# A minibinder at the tryptophan site of a mismatch-specific DNA glycosylase

A tryptophan projected from a helix in the middle of this binding site, offering a broad ring for nonpolar contact and an NH group for hydrogen bonding. It belonged to a bacterial mismatch-specific DNA glycosylase, the target of an 82-residue minibinder. All structures here were computed, and every verdict on binding is a prediction drawn from a modelled interface rather than a measurement.

Target sequence: MDDIIAADLRALIVTINPAARSAEIGHAFSSPGNPFWWLLHVSGLTPEQLAPSEERRLLDFGLGLASTVQRATGAAGELSAGERRAGADDVRRLVSRYRPRLVALLGLTLYPVYVPGGSSGGPGLKPERLEGAELYVLPNPSGRNRAYPGFDRKLVWYQDLAAHLARARSIDDR

Starting binder sequence: MRRRSRAEEEEDRRAWLELIDEGQEYIERLARRSGLSPEAARELRRYFRRLKRAVRRGEITSNEEVYEPLTAVLKLFREARR

In silico complex, binder last:
């Protein structure tokens, strides 16, 4: 599955890698039961509900999607540390080139991959920047996320991101 | 494209049932905060039972078919609260 990127995005959403089931289907976050597209809509990050087949329409809303590692797996734990580091360097190059305002890391396990030694815990806006972009961490949308179980424990952070993007854009208009 | 086995199809249905359960919990919490009448609460529970039954019967076979009904219910709560 190809990255969805363009210049001047409001946010580039960055995942660890494609799930094997989504890769079989051919669209990101299309595994049965994955609430990602619903979370984007209900939070207000997208103004309408997108099907996984409509993923390129993210660009119409100033959003992009990229994988840290392009290789699909059944579990992210199958990726080596070297693969994760090399993939993060590839994403840094994308961020330098396309200059999104913010990078949203999808899952808490990505934060140390992009910010080795970073001490900020949990989801939310991070003090570090990634190639000049703001850095935000969202909880992984998977229903198996035991740290952030249930829809409402995830949704609050997607809503916070949406509100942040609305506020910071107004400040930058000067 | 590879055909999915019966066991794989059952796994998919289980995942959709779990998604409905998560959505239902969220919507029911919103409903309690809104002071939903007992009659409206019964209608809401009946609606989710029908949705889950449709998944079990194989009448719902995509994430989108789960999302649309759940979003429609959320939209009604948001408009009723305005």
């Amino acid at each position: 599955m190809d990255d969805i990127i363009a210049a001047d995005l409001r946010a580039l959403i960055v995942t660890i890698n494609p799930a094997a089931r989504s890769a079989e289907i051919g669209h990101a976050f299309s595994s049965p039961g994955n609430p990602f597209w619903w979370l984007l809509h209900v939070s207000g990050l997208t103004p309408e509900q997108l099907a996984p087949s409509e993923e390129r329409r993210l660009l119409d809303f100033g959003l992009g999607l990229a994988s840290t590692v392009q290789r699909a797996t059944g579990a992210a734990g199958e990726l080596s540390a070297g693969e994760r580091r090399a993939g993060a360097d590839d994403v840094r190059r994308l961020v330098s080139r396309y200059r999104p305002r913010l990078v949203a890391l999808l899952g808490l396990t990505l934060y140390p991959v992009y910010v080795p030694g970073g001490s900020s815990g949990g989801p939310g806006l991070k003090p570090e920047r990634l190639e000049g972009a703001e850095l935000y961490v969202l909880p992984n949308p998977s229903g198996r996320n035991r740290a952030y179980p249930g829809f409402d424990r995830k949704l609050v952070w997607y809503q916070d991101l949406a509100a942040h993007l609305a506020r910071a854009r107004s400040i930058d208009d000067r | 494209m590879r055909r999915r086995s019966r066991a794989e199809e059952e796994e998919d249905r289980r995942a959709w049932l779990e998604l409905i359960d998560e959505g239902q919990e969220y919507i029911e919490r919103l409903a309690r905060r809104s002071g939903l009448s007992p009659e409206a609460a019964r209608e809401l529970r009946r609606y989710f039972r029908r949705l889950k039954r449709a998944v079990r019967r194989g009448e719902i076979t995509s994430n989108e078919e789960v999302y649309e009904p759940l979003t429609a219910v959320l939209k009604l709560f948001r408009e009723a609260r305005r």

The tryptophan was target W38. To one side lay a loop carrying S31, P32 and G33, and to another a helix carrying F151, D152 and L155. The binder covered this surface mainly with its helices 1 and 3. Each mutant carried one substitution in the binder and was compared with the parent sequence, meaning the best design up to that point.

## Helix 1 opposite F151

With Y26→L, the modelled interface deteriorated. The tyrosine, in binder helix 1, had lain against target F151, D152 and L155, whereas leucine reached only F151. Binder L19 also came to touch F151, but the shorter side chain at position 26 probably left too much of the patch uncovered.

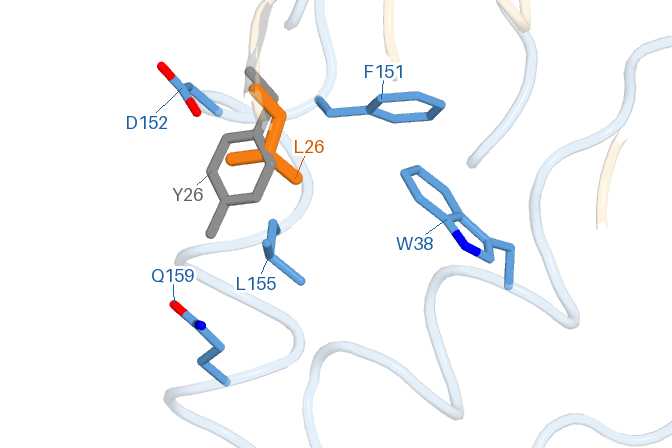
Y26→L, with the old side chain in gray, the new one in orange, and target residues including F151, D152 and L155 in blue. These views use one predicted model apiece and draw its polar contacts as dashes; only those that persist from model to model count as bonds in the text.

The Y26→W mutant gave a modelled interface that also deteriorated. Tryptophan kept the tyrosine's partners and added target W38, while its neighbours rearranged. Binder L19 traded target P35 for F151, binder Y67 moved its backbone hydrogen bond from N34 to G33, and binder E22 bonded to the backbone of G150. The larger ring may have altered how the binder sat, so that wider contact did not mean a closer fit.

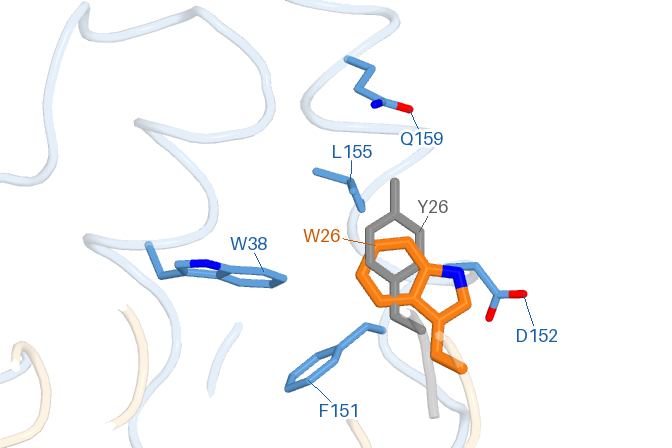
Y26→W beside target W38, F151, D152 and L155.

## Helix 3 and the amino terminus

L70→E, in helix 3, caused the modelled interface to deteriorate. Glutamate still rested on target W38, as leucine had, and binder Y67 lost touch with target P35. The likely cost was a carboxylate partly withdrawn from water beside a nonpolar ring, with no positive partner to compensate.

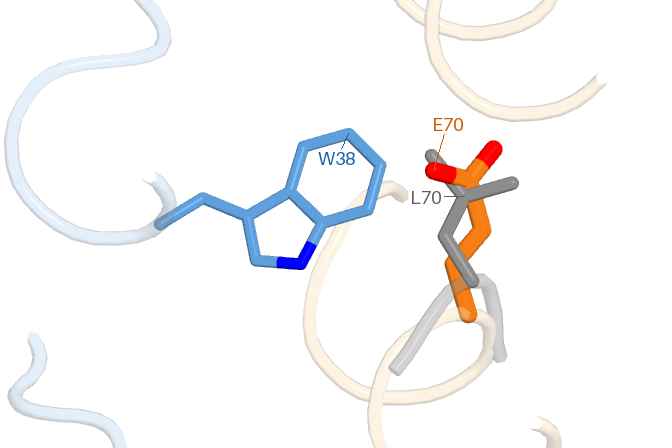
L70→E next to target W38.

M1→E improved the modelled interface, and this mutant became the parent sequence. Neither methionine nor glutamate at the binder's amino terminus held a steady contact with the target, and the only change elsewhere was that binder Y67 left target P35. The contacts did not explain the gain.

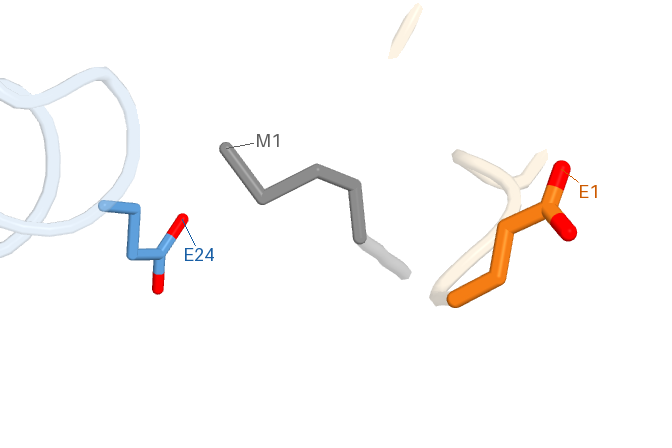
M1→E with target E24.

## Along helix 1, between P32 and D152

When Y26→F was made, the modelled interface deteriorated. Phenylalanine retained target F151, D152 and L155 and added W38. Binder L19 again exchanged P35 for F151, E22 met F151, Y67 bonded to the backbone of G33, and R4 parted from target R21. The tyrosine hydroxyl had shown no hydrogen bond to the target, so its contribution may have lain in positioning the ring or keeping its edge solvated.

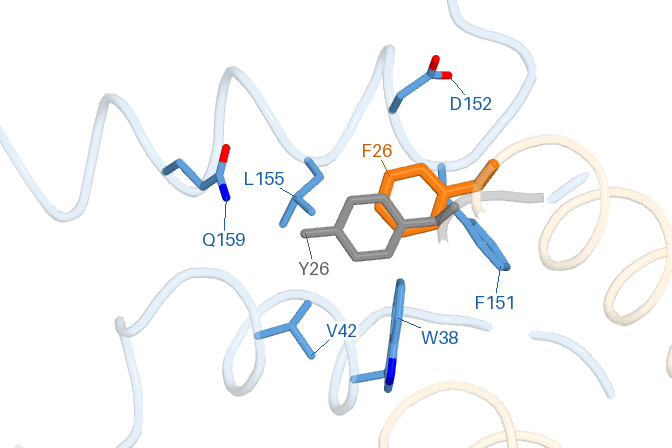
Y26→F among target W38, V42, F151, D152 and L155.

The modelled interface improved with A15→G, which was carried forward in the parent sequence. Alanine in helix 1 had pressed against target P32, whereas glycine only grazed P32 and G33. Binder R4 gained a salt bridge with target E24, and Y67 reached target W37. Glycine usually destabilizes a helix, but removing the methyl group here may have let the binder settle more comfortably over the loop.

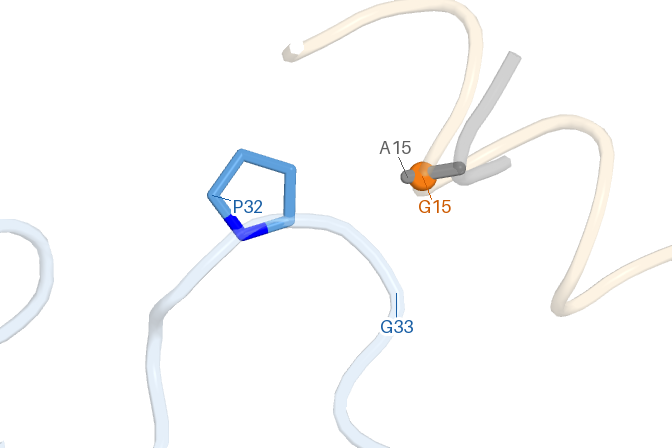
A15→G opposite target P32 and G33.

For Y26→R, the modelled interface deteriorated. In this parent sequence the tyrosine touched target V42 as well as F151, D152 and L155. Arginine kept F151 and formed a salt bridge with D152, and binder L19 gained W38, but V42 and L155 were lost. An ion pair apparently could not replace a ring fitted to this largely nonpolar patch.

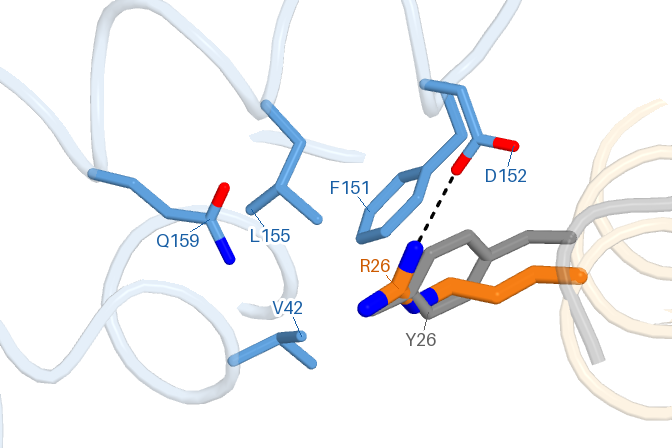
Y26→R near target V42, F151, D152 and L155.

R29→S left the modelled interface essentially unchanged, and the parent sequence stood. The helix 1 arginine had leaned on target D152 and formed a salt bridge with it, while serine made no lasting contact. A new salt bridge between binder E22 and target K154 may have offset the loss, or the original pair may have contributed little.

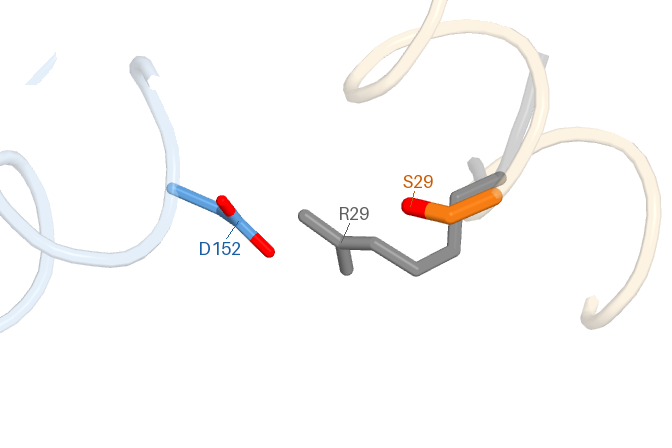
R29→S facing target D152.

W16→Y made no appreciable difference to the modelled interface and was not retained. Both side chains rested on target P32 from helix 1. Proline sits well against aromatic faces, and the smaller ring seemed sufficient.

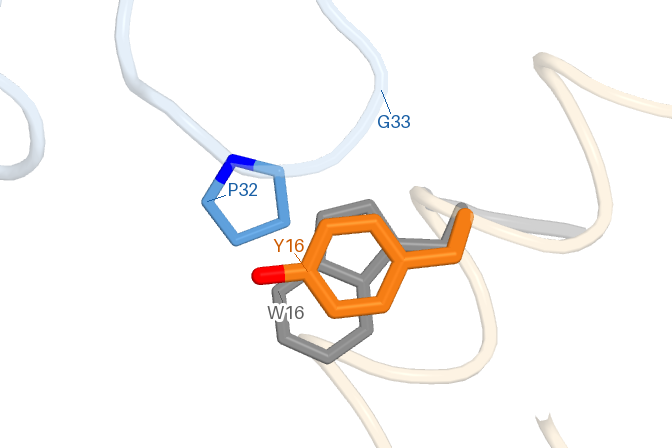
W16→Y over target P32 and G33.

After R29→K, the modelled interface held steady, so arginine stayed. Lysine preserved the salt bridge to target D152 but not the additional close packing. Together with the serine result, this suggested a tolerant position, as is common where ion pairs compete with water.

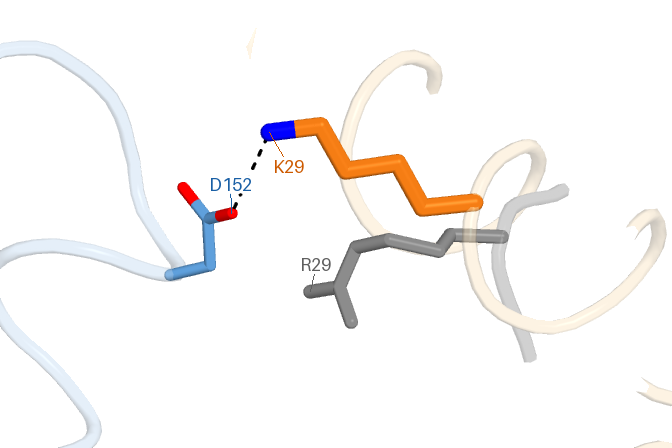
R29→K alongside target D152.

## The surroundings of W38

T71→N improved the modelled interface and entered the parent sequence. In the preceding parent, this helix 3 threonine hydrogen-bonded to target W38 alone, having lacked the bond to Q49 seen in the starting design. Asparagine bonded to both. Its amide reaches farther than a threonine hydroxyl and offers separate donor and acceptor groups, which plausibly suited it to bridging the tryptophan and the glutamine.

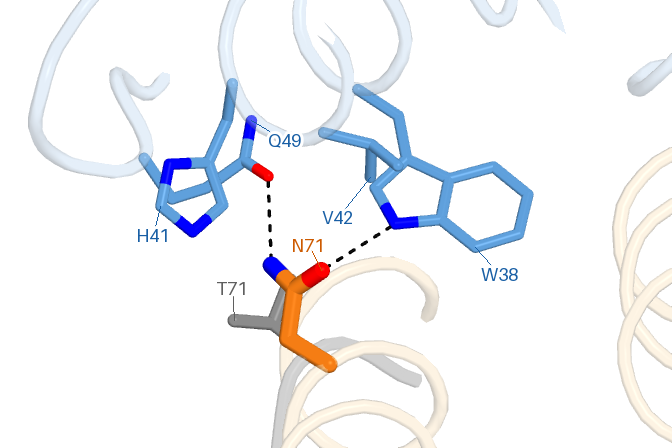
T71→N with target W38, H41, V42 and Q49.

On substitution of G23→I, the modelled interface deteriorated sharply. The helix 1 glycine had only brushed target W38, whereas isoleucine lodged against W38 and F151. Binder E22 and R29 gained contact with F151 and D152 respectively, but in helix 3, Y67 lost target W37 and L74 lost V42. The branched side chain probably acted as a wedge, disturbing the seating of helix 3.

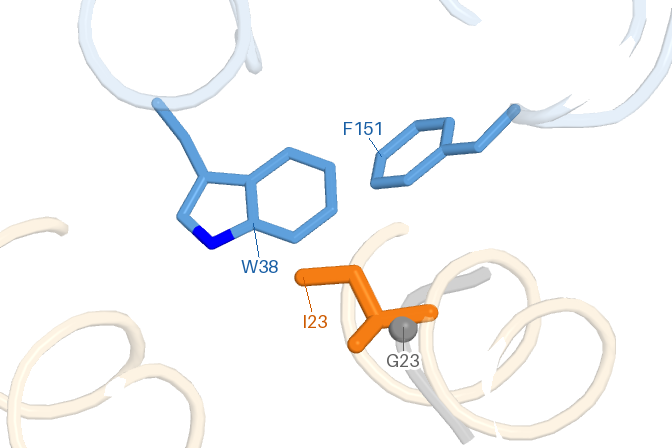
G23→I beside target W38 and F151.

The modelled interface was about the same with E22→Q, which was not kept. Like glutamate, glutamine lay against target G150 from helix 1, and it added a hydrogen bond to the backbone of F151. That bond may merely have replaced one made with water.

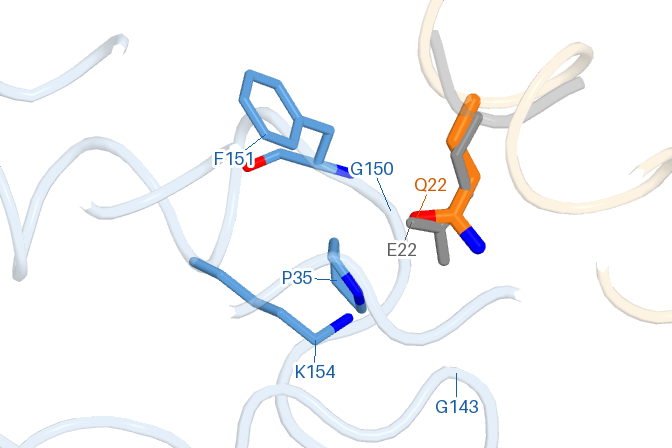
E22→Q near target G150, F151 and K154.

L19→F neither improved the modelled interface nor made it deteriorate, and leucine remained. The leucine, in helix 1, covered target G33 and P35, and phenylalanine extended this to W38 and F151. Binder Y26 also reached W38, while E22 shifted from G150 to F151. There seemed to be room for a ring here, although the extra contact brought no predicted benefit.

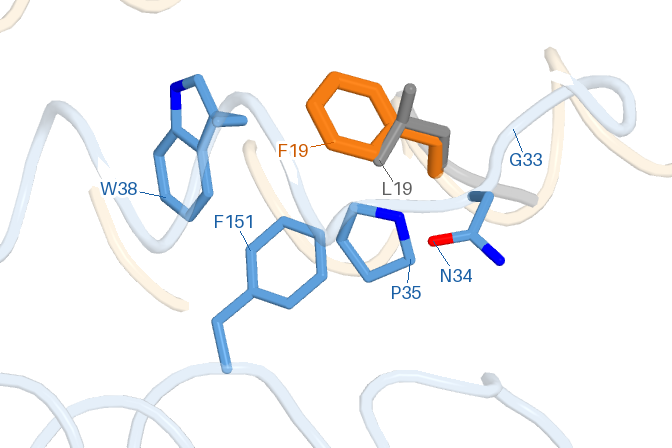
L19→F among target G33, N34, P35, W38 and F151.

## The rim of helix 1

With R14→K, the modelled interface stayed much as it was, as did the parent sequence. Neither side chain engaged the target persistently, and the positive charge was conserved.

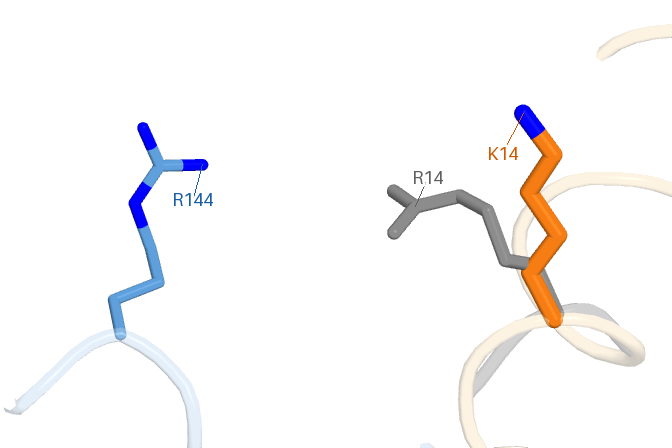
R14→K with target R144.

W16→Y, now made in the parent sequence containing N71, again left the modelled interface effectively unaltered and was set aside. Tyrosine took the place of tryptophan on target P32, consistent with either ring being adequate.

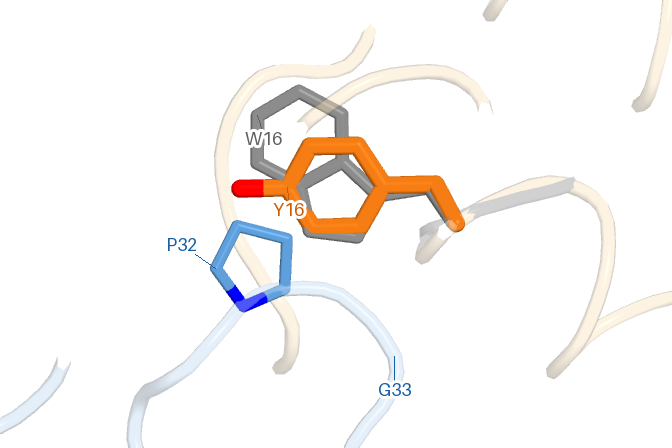
W16→Y against target P32 and G33.

E18→D had no notable effect on the modelled interface and was not adopted. The substitution shortened an acidic side chain that had no stable target partner before or after.

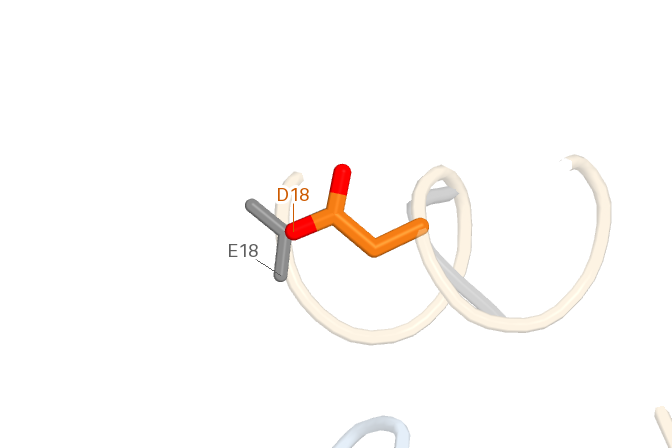
E18→D, with no target residue close enough to be drawn.

For E22→A, the modelled interface showed little change, and the parent sequence kept glutamate. Alanine gave up the contact with target G150 and only skimmed F151. As with glutamine, the result suggested that neither charge nor reach mattered much at this position.

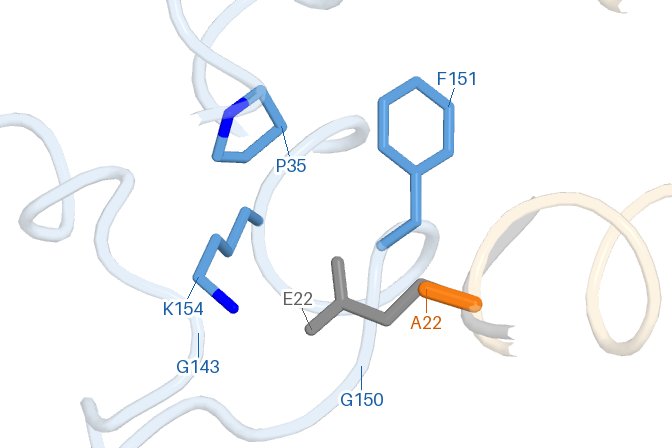
E22→A near target G150, F151 and K154.

## The assembled interface

The best design combined M1→E/A15→G/T71→N. Its modelled interface was greatly improved over that of the starting design and was predicted with confidence.

Final binder sequence: ERRRSRAEEEEDRRGWLELIDEGQEYIERLARRSGLSPEAARELRRYFRRLKRAVRRGEITSNEEVYEPLNAVLKLFREARR

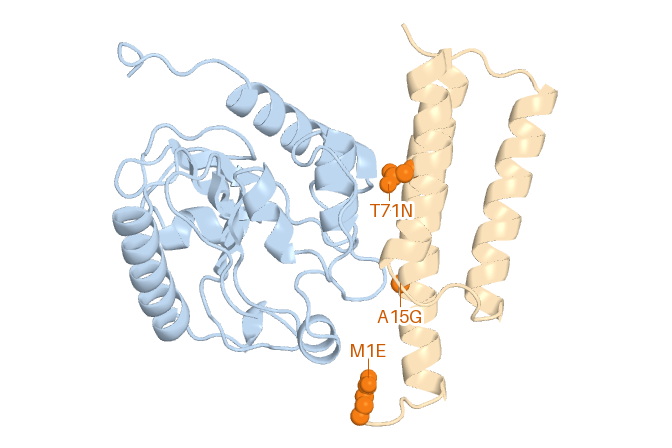
The whole final complex, with the target in pale blue, the binder in pale orange and the side chains that differ from the start as orange spheres.

The predictions favored a binder built around target W38, with nonpolar L70 and L74 against the ring and an amide at position 71 bridging W38 and Q49. Against target F151, D152 and L155 they favored tyrosine at position 26 over leucine, tryptophan, phenylalanine and arginine. Near the P32 loop, glycine was preferred to alanine at 15, while tryptophan or tyrosine served at 16 and leucine or phenylalanine at 19. Binder N63 and Y67 supplied hydrogen bonds to that loop's backbone, and R4 and D12 paired with target E24 and R21, although none of these binder residues was varied.

Positions 14, 18, 22 and 29 tolerated the substitutions tried, and glutamate was favored at position 1 for no evident structural reason. The changes to avoid, by these predictions, were a negative charge at 70, replacement of Y26 and, above all, bulk at 23, where glycine appeared to leave the space that W38 and F151 required.